# Designing a minibinder for a pyridoxamine 5'-phosphate oxidase family protein

The target is a bacterial pyridoxamine 5'-phosphate oxidase family protein.

Target sequence: MSDTTLSRAGLLTFLREHRYGALGTRADDGSPQVALMGLAVTDDFEFVFDTLATTRKVANLRRDARCALTFGSTGGADHRTLQVEGLADELHGAELERLKQSYFAAFPQGRERASWPGLTYWRVRPHWARFSDFGATPPLVLTHDATALANLR

Starting binder: GEEERRERREALRPLIDYIKEHPEKFTLQQIAYIMADDNYVAPDDQPIVVEDLLDHPKFGPLAAAQAAKKAESPALPEEAREAYRRVLRKR

All structures and binding effects here are predictions from modelled interfaces, not measurements.

## Round 1: Tyr18Leu + Tyr40Phe

Problem: What happens when the binder trades one tyrosine for leucine and another for phenylalanine?

Solution: The design ranks far worse and cannot be placed reliably on the target. Tyr18, in helix 1, had hydrogen-bonded to target Ser115 and rested against Trp116 and Pro117. Loop residue Tyr40 had lain against target Leu52 and Trp116. Losing either the first ring or the second hydroxyl could be responsible.

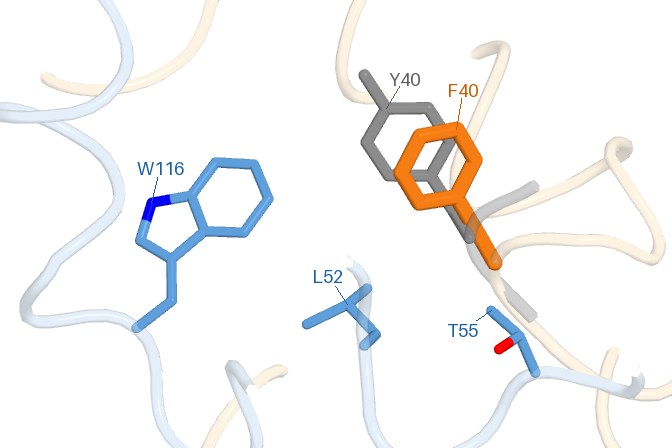
Tyr40Phe near target Leu52, Thr55 and Trp116, with the old side chain gray, the new one orange and target residues blue. These views use one predicted model apiece and draw its polar contacts as dashes; only those that persist from model to model count as bonds in the text.

## Round 2: Ala11Asp + Ile48Phe

Problem: How does an acid in helix 1, paired with a ring in helix 3, affect the design?

Solution: The modelled interface deteriorates sharply, leaving no dependable binding position. Ala11 had sat against target Ala53, a nonpolar neighbor that may tolerate charge poorly. Ile48 had no consistent contact, though a ring there could disturb the binder's fold.

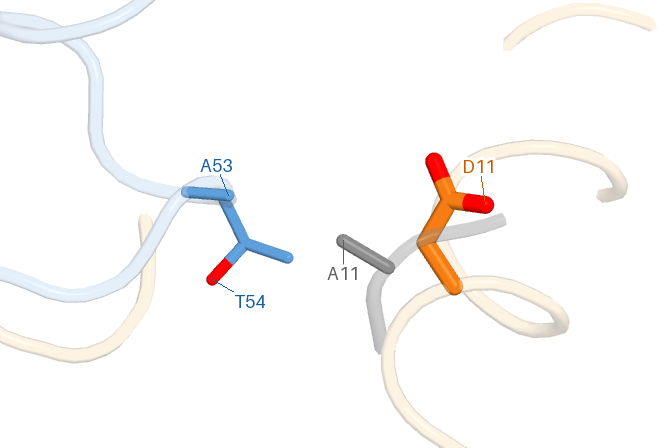
Ala11Asp beside target Ala53 and Thr54.

## Round 3: Glu4Val + Leu15Thr

Problem: What do two beta-branched residues do in helix 1?

Solution: They are expected to reduce affinity greatly, and the docking becomes uncertain. Glu4 had formed a salt bridge with target Arg63 and touched Ala59, while lying near the like-charged Asp28. Leu15 had only grazed the target. Both replacements favor helices less, which may matter here.

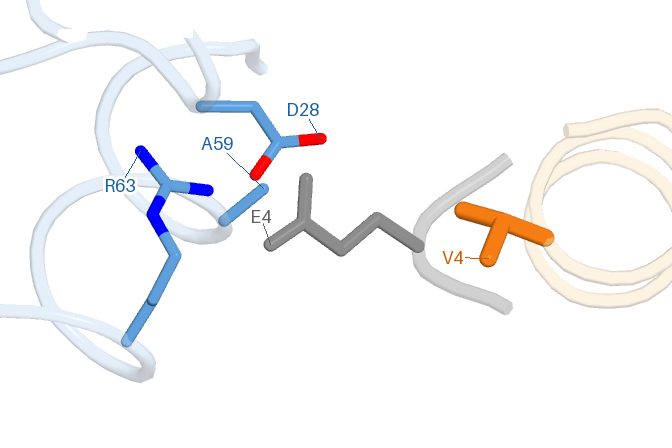
Glu4Val, laid onto the earlier pose, with target Asp28, Ala59 and Arg63.

## Round 4: Glu4Leu + Phe26Asn

Problem: What if a helix position turns hydrophobic while a loop position turns polar?

Solution: This variant ranks far worse. The binder shifts, and Leu4 keeps none of the glutamate's contacts. Asn26 hydrogen-bonds to target Trp116, where Phe26 had packed. Binder Leu15 and Thr27 gain contacts, but these apparently cannot offset Gly1, Arg8 and Ala11 losing theirs with target Asp28, Thr54 and Ala53, respectively.

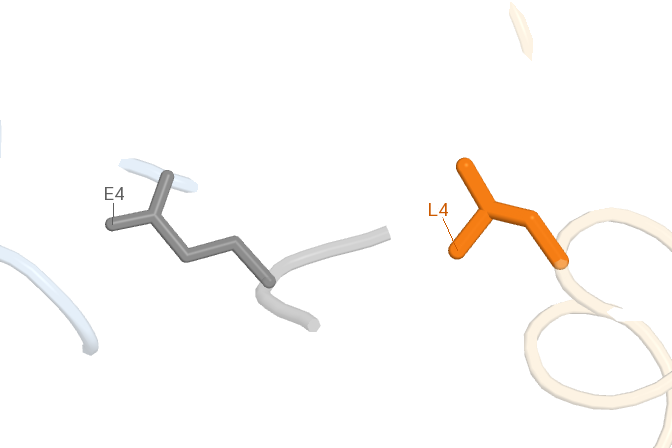
Glu4Leu, with the old binder laid onto the new pose.

## Round 5: Arg8Lys + Tyr40Leu

Problem: How does the binder respond to a different positive side chain and an aliphatic replacement for tyrosine?

Solution: Predicted affinity falls steeply, and no trustworthy arrangement emerges. Arg8, in helix 1, had leaned on target Thr54, to which Tyr40 also made a backbone hydrogen bond. Lysine preserves charge but not shape, and leucine may fit target Leu52 and Trp116 less well than a flat ring.

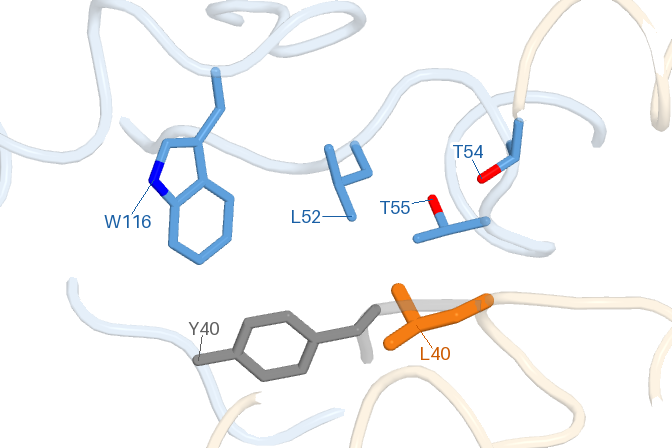
Tyr40Leu among target Leu52, Thr54, Thr55 and Trp116.

## Round 6: Gly1Phe + Leu12Asn

Problem: What follows from a bulky first residue and an amide in helix 1?

Solution: The design ranks far worse, with its placement unresolved. Gly1 had hydrogen-bonded through its backbone to target Asp28, and Leu12 had nestled against Thr54. Asparagine probably supplies too little nonpolar surface, though the new ring may also interfere.

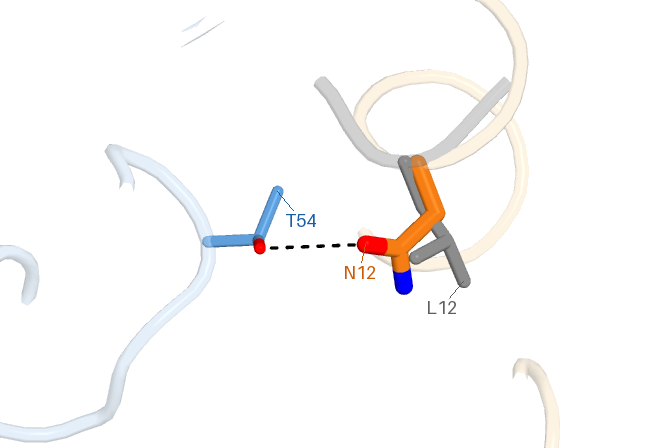
Leu12Asn next to target Thr54.

## Round 7: Glu4Ala + Tyr18Phe

Problem: What does helix 1 make of losing a carboxylate and a hydroxyl?

Solution: The modelled interface improves, making this the best design so far. Ala4 merely brushes target Ala59, giving up the Arg63 salt bridge but also the possible repulsion from Asp28. Phe18 loses the hydrogen bond to target Ser115 yet lies against Ser115, Trp116 and Pro117. Neither polar interaction appears essential, although the gain cannot be assigned to one mutation.

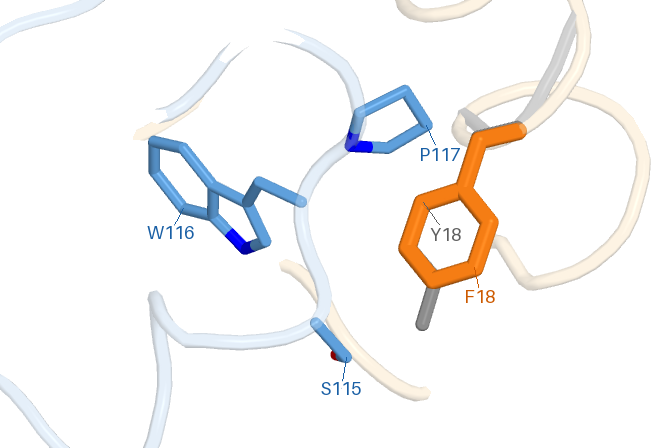
Tyr18Phe with target Ser115, Trp116 and Pro117.

## Round 8: Arg8Gln + Ala11Tyr

Problem: How does helix 1 fare with one less charge and one more ring?

Solution: It fares far worse in the ranking, and the complex cannot be modelled with confidence. Glutamine may not reproduce the fit of Arg8 against target Thr54, while tyrosine may crowd the spot where Ala11 met target Ala53.

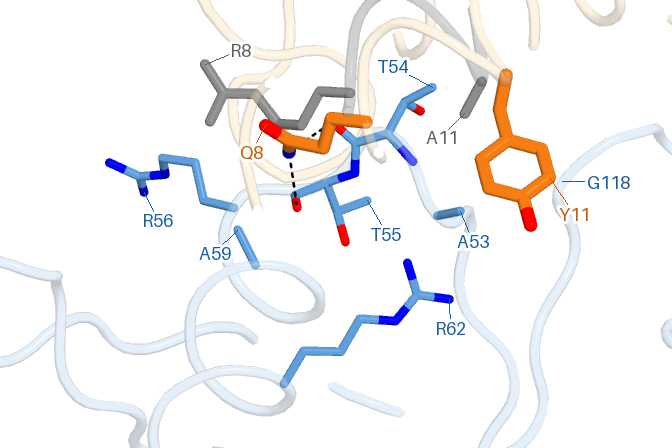
Arg8Gln + Ala11Tyr, with nearby target residues including Ala53, Thr54, Arg56 and Arg62.

## Round 9: Leu15Ala + Phe26Arg

Problem: What if a helix leucine shrinks and a loop phenylalanine becomes positively charged?

Solution: A large loss of affinity is predicted, with no clear binding mode. Phe26 had offered a nonpolar face to target Trp116. Leu15 had only skimmed target Leu52, Trp116 and Pro117, but it may support the binder residues around them.

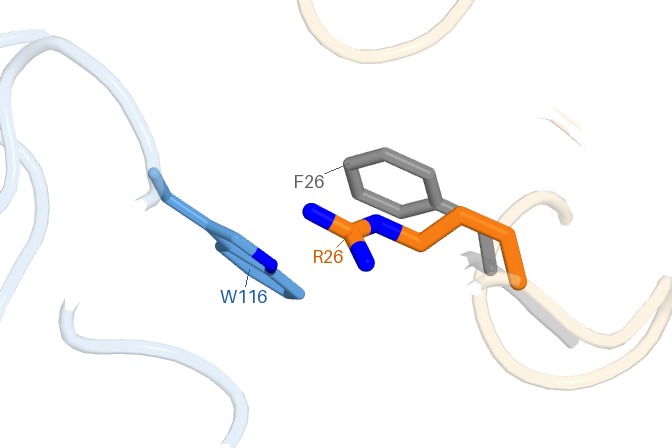
Phe26Arg, laid onto the earlier pose, beside target Trp116.

## Round 10: Asn39Tyr + Val41Ser

Problem: What comes of enlarging one residue and shrinking another in the loop before helix 3?

Solution: The variant ranks worse. Where Asn39 touched lightly, Tyr39 presses against target Leu36 and Met37 and hydrogen-bonds with Gly38, Thr51 and Lys57. Ser41, like the valine, makes only glancing contact. Binder Gln30, Asp38 and Tyr40 gain hydrogen bonds, but Gly1, Arg8 and Ala11 lose their contacts. As in round 4, those losses may outweigh the gains.

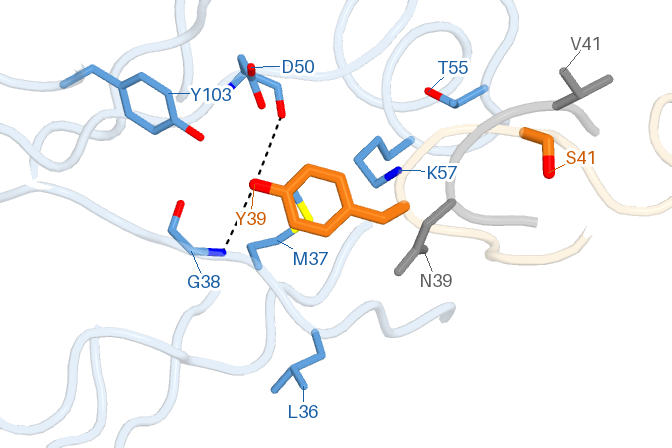
Asn39Tyr + Val41Ser, with target residues including Leu36, Met37, Gly38 and Lys57.

## Round 11: Tyr40His + Pro43Val

Problem: What is the effect of a smaller loop ring combined with valine in helix 3?

Solution: The modelled interface deteriorates badly. His40 lacks the tyrosine's contacts with target Leu52, Thr54 and Trp116, and Val43 lacks the proline's contact with Arg56. Binder Ile34 also leaves Trp116, and Ala42 loses its backbone bond to Thr54. Binder Arg8 gains a bond to Thr54, apparently too little to compensate.

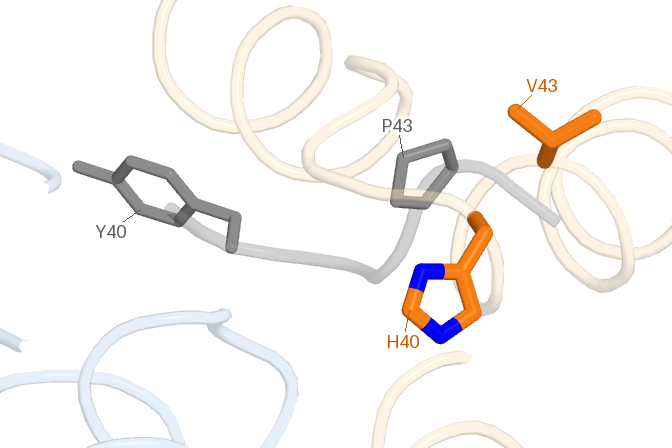
Tyr40His + Pro43Val, with the old binder laid onto the new pose.

## Round 12: Gly1Asn + Leu12Gly

Problem: What happens when the first residue gains a side chain and position 12 loses one?

Solution: Affinity is expected to drop greatly, and the binder's position becomes doubtful. Gly12 has no side chain to set against target Thr54 and may loosen helix 1. Whether Asn1 preserves the bond to target Asp28 is unknown.

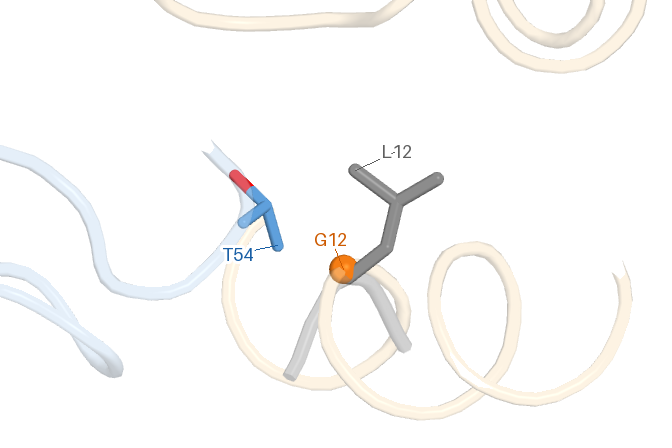
Leu12Gly near target Thr54.

## Round 13: Ile34Phe + Ala36Gly

Problem: How does a ring in helix 2 combine with glycine in the following loop?

Solution: The pair ranks better and is carried forward. Phe34 meets target Trp116 as isoleucine did, perhaps fitting the indole better with its flat face. Binder position 36 has no lasting contact before or after. Binder Phe18 and Gln30 lose their packing with Trp116, so the contacts alone do not explain the gain.

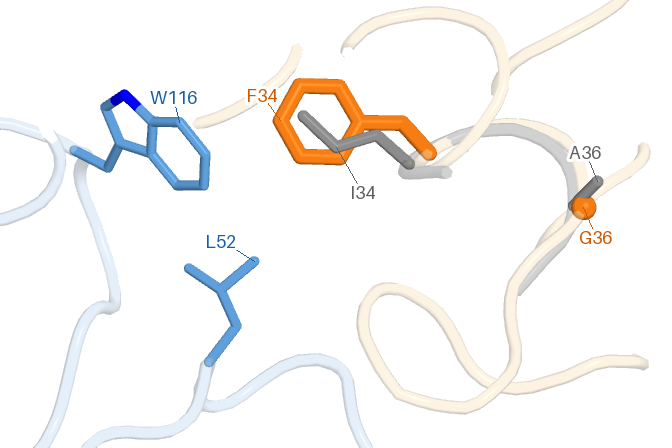
Ile34Phe with target Leu52 and Trp116.

## Round 14: Pro14Arg + Asp52Glu

Problem: What results from arginine in helix 1 and a longer acid in helix 3?

Solution: These mutations are expected to enhance affinity and join the best design so far. Arg14 lies against target Pro117, which Pro14 had only grazed, and removing proline may steady the helix. Binder Gln30 regains contact with target Trp116. Binder position 52 makes no consistent contact with either acid, though an indirect contribution is possible.

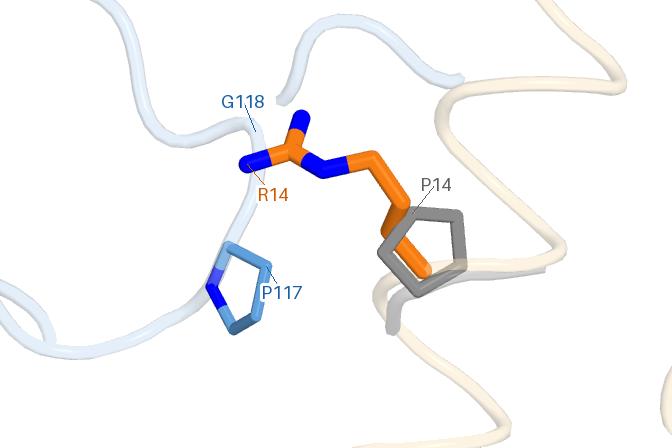
Pro14Arg beside target Pro117 and Gly118.

## Round 15: Leu12Ala + Phe26Leu

Problem: What if two binder side chains become smaller while staying nonpolar?

Solution: The result ranks far worse. Ala12 scarcely reaches target Thr54, although binder Ala11 now meets it. Leu26 still touches target Trp116, while binder Asn39 loses a hydrogen bond to the backbone of target Leu36. Size and shape seem to matter as well as hydrophobicity.

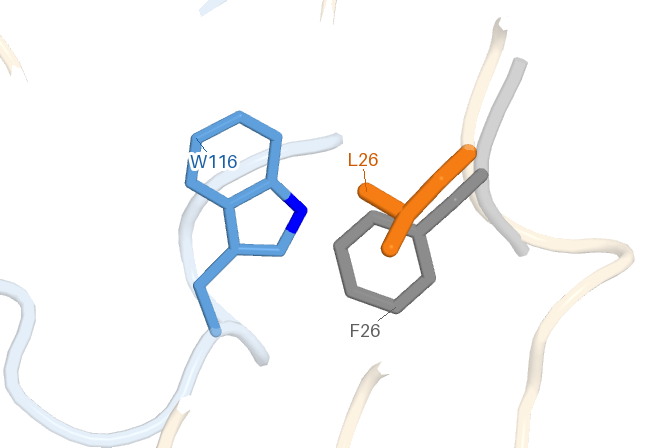
Phe26Leu next to target Trp116.

## Round 16: Gly1Lys + Phe26Glu

Problem: How do a positive first residue and a negative loop residue change things?

Solution: The modelled interface deteriorates greatly. Lys1 rests against target Asp28 without glycine's backbone hydrogen bond, and Glu26 loses the phenylalanine's contact with target Trp116. Every replacement of Phe26 has ranked far worse, suggesting that its ring matters, though each came with another mutation.

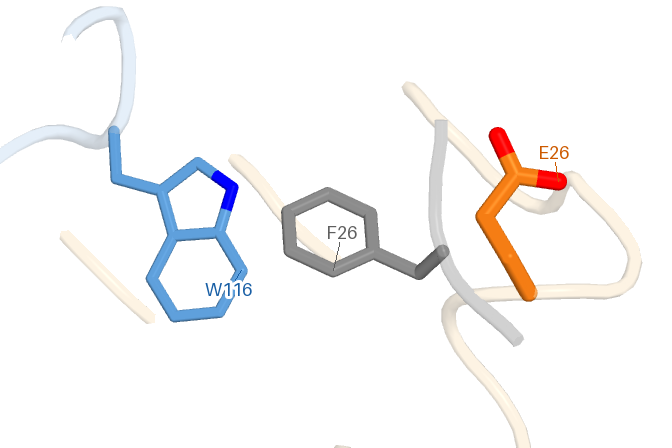
Phe26Glu and target Trp116.

## Round 17: Ala4Met + Ala11Lys

Problem: What happens when two alanines in helix 1 become long, flexible residues?

Solution: Predicted affinity declines sharply, and no convincing docking remains. Ala4 had brushed target Ala59, and Ala11 had fitted against Ala53. Crowding is plausible at either site, and lysine also brings charge to a nonpolar contact.

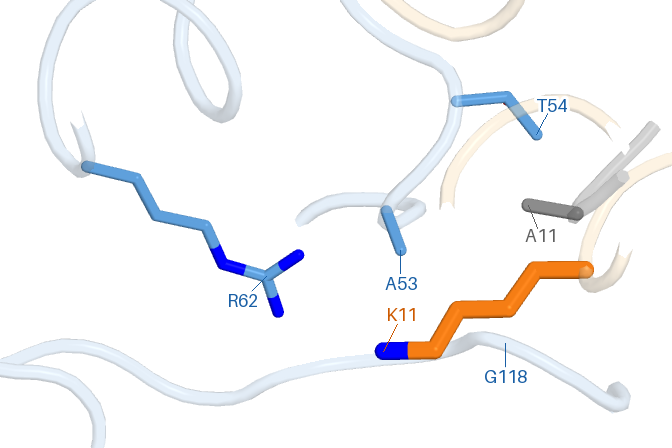
Ala11Lys with target Ala53, Thr54, Arg62 and Gly118.

## The final design

The best design overall comes from round 14 and carries Glu4Ala + Pro14Arg + Tyr18Phe + Ile34Phe + Ala36Gly + Asp52Glu. It ranks far better than the start, and its interface is predicted with confidence.

Final binder: GEEARRERREALRRLIDFIKEHPEKFTLQQIAYFMGDDNYVAPDDQPIVVEELLDHPKFGPLAAAQAAKKAESPALPEEAREAYRRVLRKR

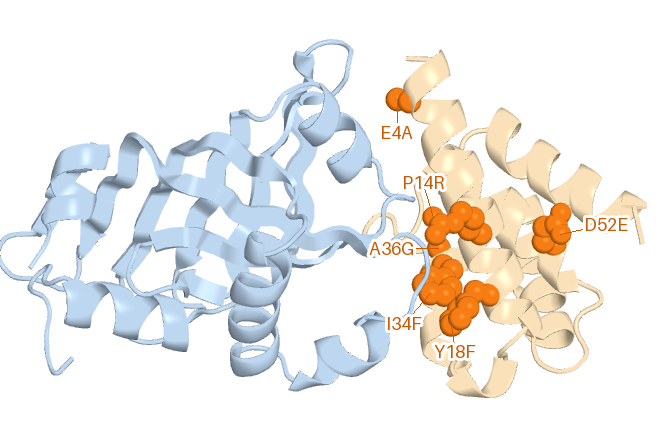
The final complex, with the target pale blue, the binder pale orange and side chains that differ from the start as orange spheres.

## What this target wants

Because mutations came in pairs, preferences at individual positions are inferences. The predictions favor an aromatic surround for target Trp116, built from binder Phe18, Phe26, Phe34 and Tyr40, with Gln30 alongside. Phe18, which touches Trp116 again in the final model, joins Arg14 against target Pro117.

At target Ala53 and Thr54, they favor a small Ala11, a full-sized hydrophobic Leu12 and the long Arg8, plus backbone hydrogen bonds from binder Tyr40 and Ala42. Binder Asp38 supplies a salt bridge to target Arg56, which Pro43 also touches, and Asn39 hydrogen-bonds with target Leu36 and Lys57. Near target Asp28 and Ala59, the small binder residues Gly1 and Ala4 are preferred.

The predictions argue against bulk or charge at binder position 11, smaller residues at 12 and 15, and replacing Phe26 or Tyr40. They also disfavor new contacts gained at the cost of helix 1's hold on the target.